# A minibinder against a Pseudoalteromonas phenolica N-acetyltransferase domain

The binder covered a patch of strands, loops and short helical stretches on an N-acetyltransferase domain-containing protein from Pseudoalteromonas phenolica. Phenylalanines and leucines lay there among polar and charged residues.

Target sequence: MNLTVKQVFTDTKHIYLNLAQAYEAEFSKIVGKAPDENGIFPLDTQLNESTFGFVCYVDNVPAGIAAISQNSEYEFEVCEFYIVPYFRKQKLGMQFSHKLFDLFKGHWQIKQITGADYATLFWQETLRCYQVGQFSEDSFSDPYWGKVTRQRFSNL

Starting binder, 68 residues: METPLERSLRNGDGVEKYFKKLFGTDDVLVLRILSDNPNRLRFKVKVKDQWYEVIFEGGKMTIRKIDN

Folding the sequences together gives this model.
């Protein structure tokens, strides 16, 4: 099984957006989001000058997406992360995350909202297995999102 | 009319094709990275084990070798 990670550019933007729709549909009940009149979910994260999209491929099949925000020269945040359910049983999410972390050296943060408990467990294990497994974790109340769990680590 | 974001995405595809042809290999990874200057696009490109920085500014493209 060969995992390839590519940043999204014009030729692959449609692949990213198609998988983003699957992601939004899968989590629509947790976040309380309905699609528009054409059946399209609005995206919470927009790709822009500082927010980059990625597609991971397994044997040339698009298997997942991520959005990474570069908030400054050495500051990064995972904004979106989704593995197609067909591929989830193979530690693909961990491999994809570790490849992304290795592409951008700096200070990272990752956040999860209430209702996504499996996501928090996934990130805790993913970070525990990255390099020496050193990360910090806190929780805070966000006026919009409610309770948020956050991990932070550095790979500089 | 092409937005600044759309232009940056098209240039990413262009950089990938350019490096693949120049080095005769498919082992090319292109990353757009942050720039403080709206008139400048910055990319990191890995060709096999060598990293390059690519900058588009003032209608010109410059390339230099870098460390990861």
């Amino acid at each position: 099984m060969n995992l390839t990670v590519k940043q999204v550019f014009t030729d692959t933007k449609h692949i990213y957006l198609n998988l983003a729709q699957a992601y939004e549909a899968e989590f629509s009940k947790i976040v309380g989001k309905a699609p528009d009149e054409n059946g399209i979910f609005p995206l919470d994260t927009q790709l822009n000058e500082s927010t980059f999209g990625f597609v991971c491929y397994v044997d040339n099949v698009p298997a997942g997406i991520a959005a990474i925000s570069q908030n400054s020269e050495y500051e990064f945040e995972v904004c979106e992360f989704y593995i197609v359910p067909y591929f989830r049983k193979q530690k693909l999410g961990m491999q994809f995350s570790h490849k992304l972390f290795d592409l951008f050296k700096g200070h990272w943060q990752i956040k999860q909202i209430t209702g996504a408990d499996y996501a928090t467990l996934f990130w805790q294990e993913t970070l525990r297995c990255y390099q020496v497994g050193q990360f910090s974790e806190d929780s805070f109340s966000d006026p919009y999102w409610g309770k948020v769990t956050r991990q932070r680590f550095s790979n500089l | 009319m092409e937005t600044p974001l759309e232009r940056s995405l098209r240039n990413g595809d262009g950089v990938e094709k350019y490096f693949k042809k120049l080095f005769g290999t498919d082992d090319v990874l292109v990353l757009r990275i942050l720039s403080d200057n709206p008139n400048r696009l910055r990319f990191k490109v890995k060709v096999k084990d060598q990293w390059y920085e690519v900058i588009f500014e003032g209608g010109k493209m410059t390339i230099r070798k870098i460390d990861n």

All structures and binding effects described here were model predictions, not experimental findings. Each variant was built on the best design so far, the incumbent, and compared with it.

## E to R at position 16 and I to A at position 33

Binder E16, in the first helix, formed a salt bridge with target K6, while loop residue I33 grazed target F52, Q70 and F104. With both swaps, the binder was predicted to fall far short of the incumbent. The pose shifted, R16 met target F9 and D11, and A33 made no lasting contact. Either the charge reversal or the smaller side chain could have been responsible.

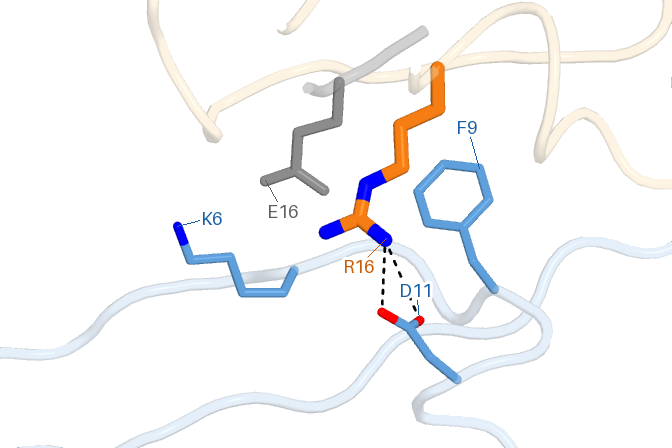
E to R at binder position 16 near target K6, F9 and D11, with the old side chain gray, the new one orange and target residues blue. Only one of the repeated predictions is pictured each time, with dashes for its possible hydrogen bonds; the text counts only contacts that most of the models share.

## R to K at position 32 and K to E at position 44

Binder R32, on the first strand, lay against target F9, E49 and F52 and hydrogen-bonded to Q7 and N48. On the second strand, K44 bonded to the backbone of target L103. With these swaps, the modelled interaction was severely undermined, and no reliable pose emerged. Lysine lacks arginine's flat guanidinium group, and glutamate cannot donate lysine's hydrogen bond, so either may have mattered.

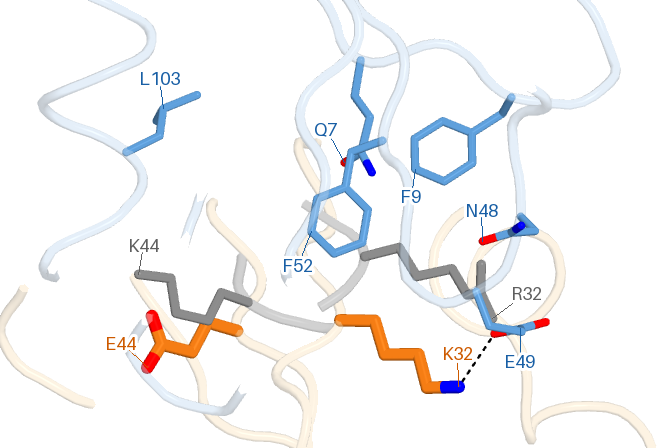
R to K at position 32 and K to E at position 44, with target F9, E49, F52 and L103.

## L to I at position 5 and K to Q at position 17

In the binder's first helix, L5 touched target N48 and K17 paired with target D11. The swaps seemed to leave predicted affinity about where it was. Neither new residue held a contact, suggesting that the originals were dispensable.

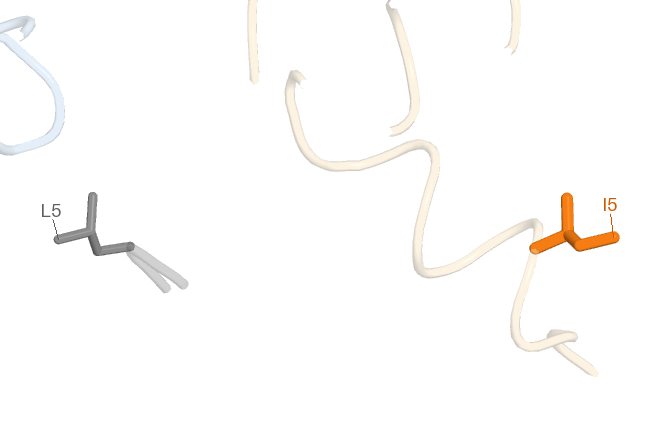
L to I at binder position 5.

## R to E at position 32

This swap changed only the arginine beside target F9, E49 and F52. The variant showed far poorer predicted binding and had no dependable pose. Glutamate probably lost the arginine's packing and hydrogen-bond donation while bringing negative charge near target E49.

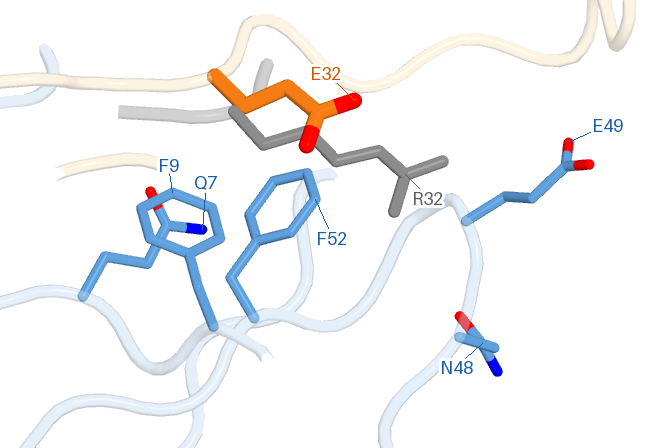
R to E at position 32, with target Q7, F9, N48, E49 and F52.

## R to K at position 10 and K to A at position 44

The backbone of binder R10, in the first helix, bonded to target T10, and K44 reached the backbone of target L103. So altered, the binder greatly underperformed the incumbent in the model, with no credible placement. Losing the K44 amine was a plausible cause, but that position was never changed alone.

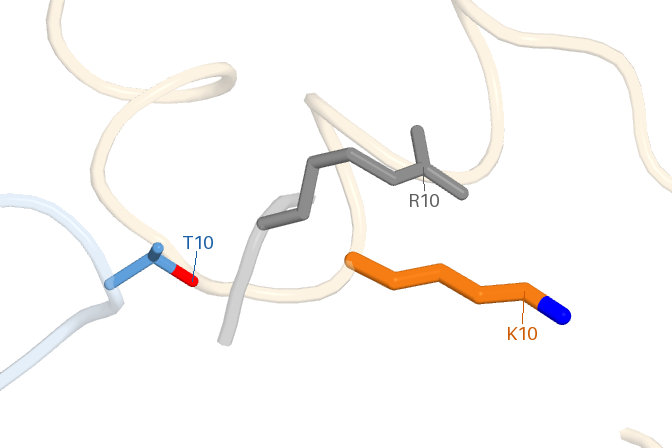
R to K at binder position 10, with target T10.

## L to N at position 34

Binder L34, in a loop, rested on target S50, Q70 and S72, with a backbone hydrogen bond to Q70. The swap left the predicted interaction essentially undisturbed. N34 kept the S50 and Q70 contacts, so this polar edge apparently did not require a hydrophobic side chain. The starting design remained the incumbent.

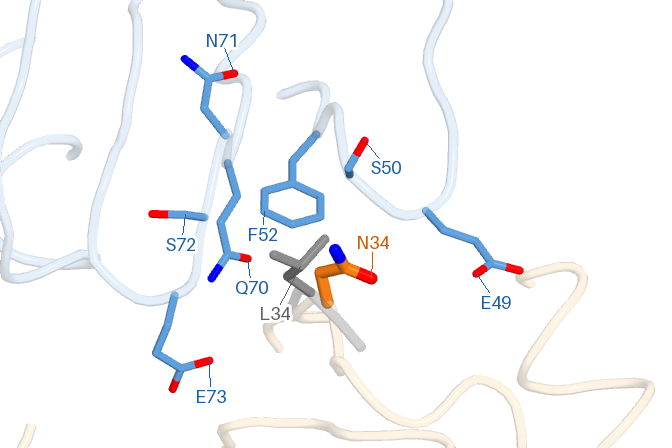
L to N at position 34, with target S50, Q70 and S72.

## Q to E at position 50

Binder Q50, on the third strand, had no regular contact with the target. Expected affinity appeared much the same after the swap. E50 also stayed clear, which probably made its charge easy to accommodate.

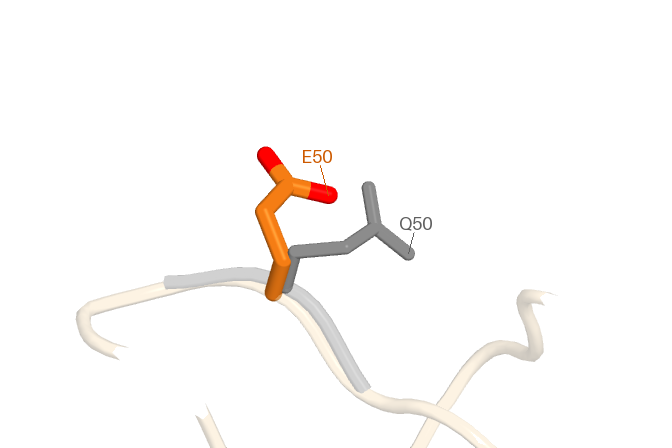
Q to E at binder position 50.

## F to Y at position 43

Binder F43, on the second strand, packed against target F9. The tyrosine variant showed better predicted binding and became the incumbent. Y43 itself held no steady contact. Elsewhere, binder N11 bonded to target T10 and N68 to the backbone of target D102, while binder L5 and L9 lost contacts. The added hydroxyl may have acted indirectly, by adjusting how the binder sat.

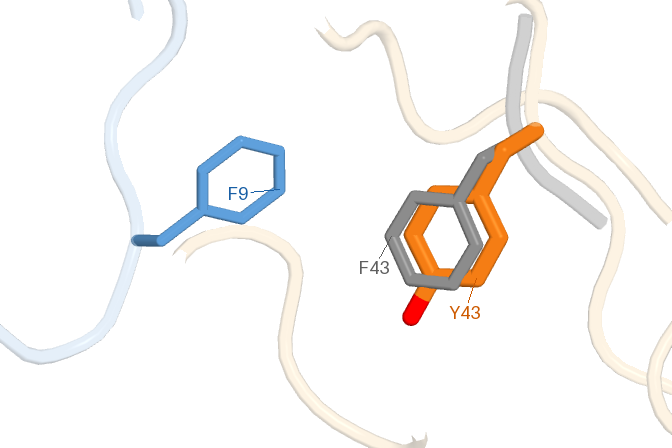
F to Y at position 43, with target F9.

## R to N at position 32 and L to N at position 34

Binder R32 now touched target Q7, F9 and F52, and L34 still met target S50, Q70 and S72. The doubly swapped binder was computed to perform far below the incumbent, without a trustworthy pose. Since N34 alone had been tolerated earlier, the likelier cause was N32, too short to replace arginine against the aromatic rings.

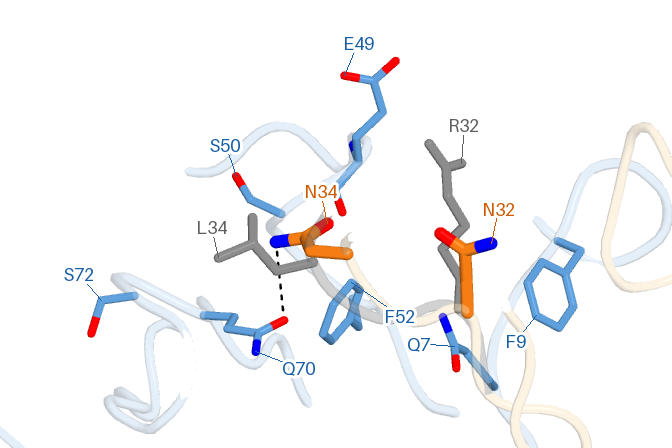
R to N at position 32 and L to N at position 34, with target F9, F52, S50 and Q70.

## R to E at position 42

Binder R42, on the second strand, formed a salt bridge with target E73. Reversing its charge badly undermined the predicted interaction, and no convincing pose remained. An attractive pair had presumably become a repulsive one.

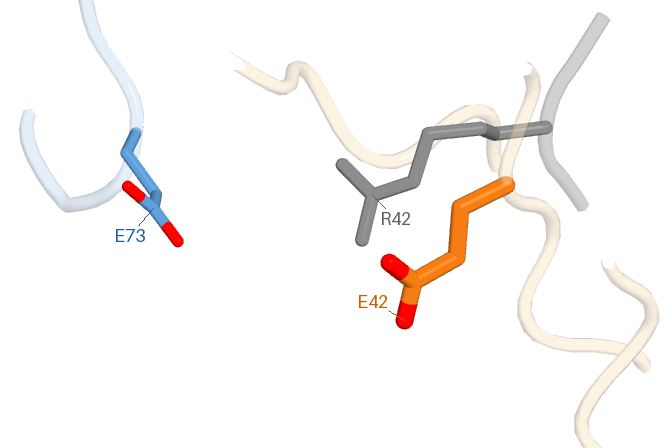
R to E at position 42, with target E73.

## P to L at position 4

Binder P4, early in the first helix, had no persistent target contact. Leucine seemed to leave modelled affinity roughly level. It made no contact either, consistent with a position outside the interface.

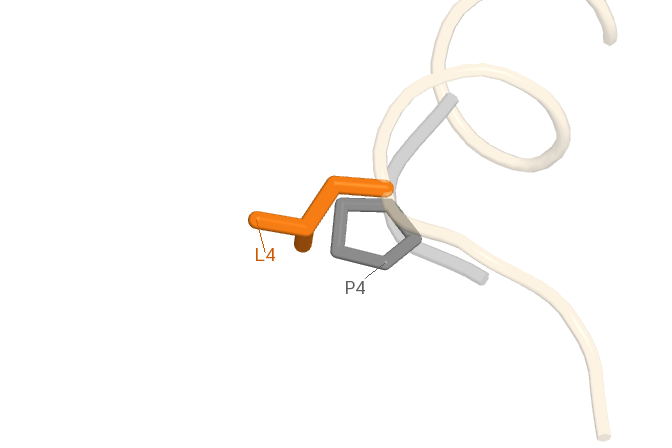
P to L at binder position 4.

## G to Y at position 12

Binder G12, in the first helix, only brushed target F9. The tyrosine variant showed much poorer predicted binding. Y12 packed against target F9 and F52, but the pose moved, and binder N11 and D13 lost hydrogen bonds to target T10 and D11, respectively. The ring probably found room only by displacing the binder.

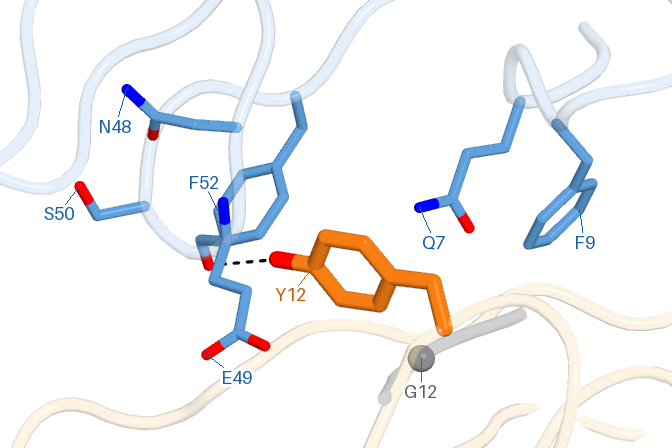
G to Y at position 12, with target F9 and F52.

## V to Y at position 30

Binder V30, on the first strand, lay against target F9. With tyrosine there, the binder trailed the incumbent by a wide predicted margin. Y30 still touched F9, but binder D13 lost its hydrogen bonds to the backbone of target T10 and D11. Extra bulk beside F9 may again have disturbed the helix.

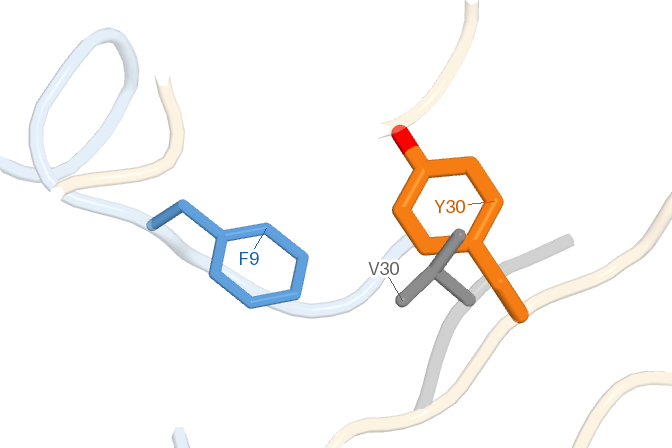
V to Y at position 30, with target F9.

## L to Y at position 9 and G to E at position 14

In the incumbent, neither of these first-helix residues steadily touched the target. With the two swaps, the modelled interaction was reinforced, and both were carried forward. Neither new residue made a lasting contact, but binder R32 gained a salt bridge with target E49, L31 reached target F54, and Y43 met target F9. Replacing flexible glycine may have steadied the helix, although the swaps were not tested separately.

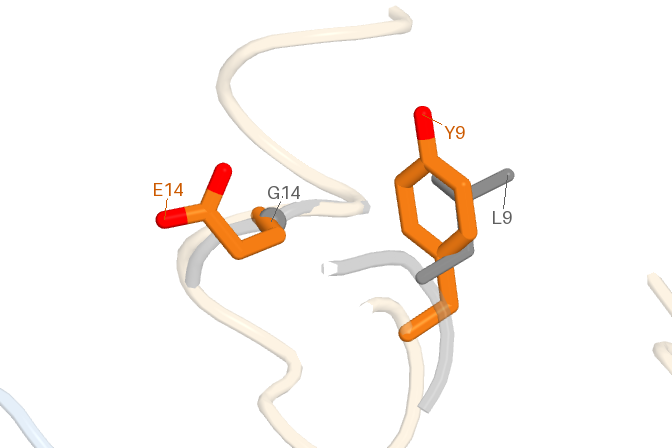
L to Y at binder position 9 and G to E at position 14.

## M to R at position 61

Binder M61, on the fourth strand, made no sustained target contact. The swap appeared to raise predicted affinity, and this variant became the incumbent. R61 stayed off the target too, so its own contacts did not explain the gain. Elsewhere, binder Y9 settled against target F9, and L5 and R32 engaged target N48, while N11 and D13 lost some contacts.

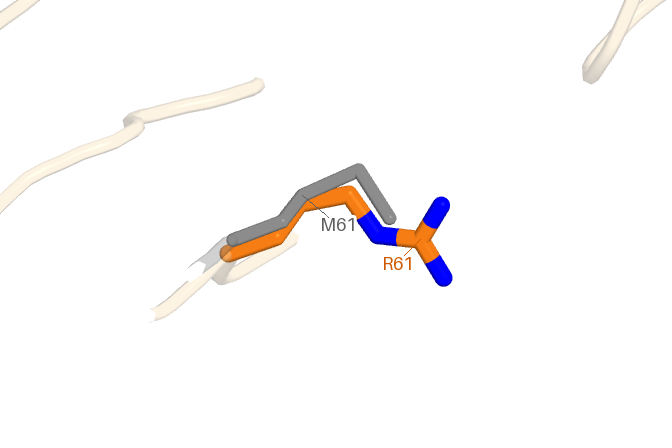
M to R at binder position 61.

## Y to A at position 9

Binder Y9 by now lay across target V8, F9 and T10. The alanine variant showed far weaker predicted binding. A9 held no contact, suggesting that a methyl group could not cover the surface the ring had occupied.

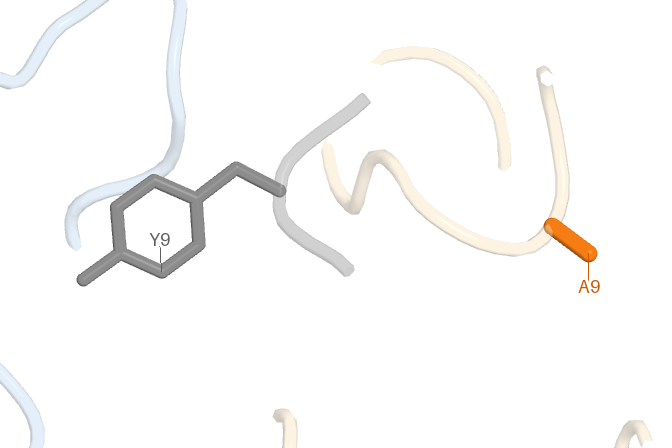
Y to A at binder position 9.

## L to K at position 31 and N to V at position 68

Binder L31, on the first strand, packed against target L103 and F104. The terminal N68 bonded to the backbone of target D102 and touched K105. With both swaps, the binder was predicted to underperform the incumbent. K31 still met F104 but traded packing on L103 for a backbone hydrogen bond, V68 lost contact, and the salt bridge from binder R42 to target E73 disappeared. Either a charge on the hydrophobic patch or the missing terminal amide could have been responsible.

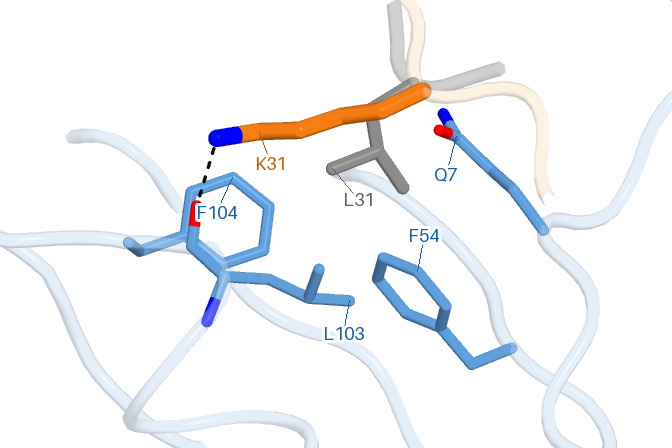
L to K at position 31, with target Q7, F54, L103 and F104.

## The final design and the target's preferences

The best design overall carried F to Y at position 43, L to Y at position 9, G to E at position 14 and M to R at position 61. It was predicted to bind far better than the start, with a confidently modelled interface.

Final binder: METPLERSYRNGDEVEKYFKKLFGTDDVLVLRILSDNPNRLRYKVKVKDQWYEVIFEGGKRTIRKIDN

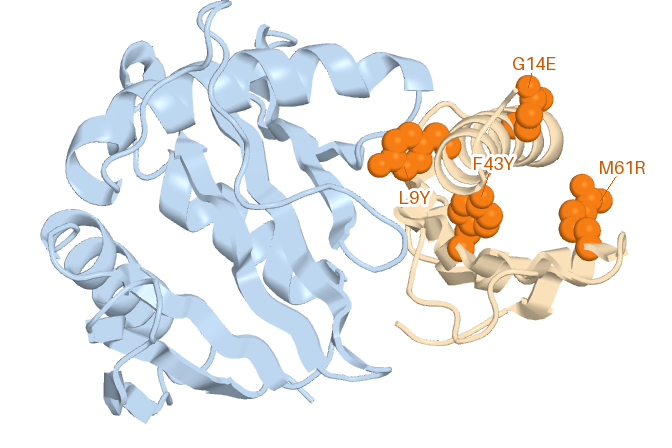
The final complex, with the target pale blue, the binder pale orange and side chains that differ from the start as orange spheres.

The predictions favored arginine at binder position 32, against target F9, E49 and F52, and at position 42, opposite target E73. Glutamate at either was strongly disfavored. Around target F9, they favored a large side chain such as tyrosine at binder position 9 but compact ones at 12 and 30, where added rings were costly.

Evidence from paired swaps more tentatively supported keeping binder L31 on target L103 and F104, K44 and N68 for the nearby target backbone, and E16 opposite target K6. Binder positions 4, 5, 17, 34 and 50 tolerated the changes tried. Y43, E14 and R61 accompanied predicted gains without steady contacts in the final complex, so the favored design combined charge and size matching at the interface with changes that probably acted indirectly.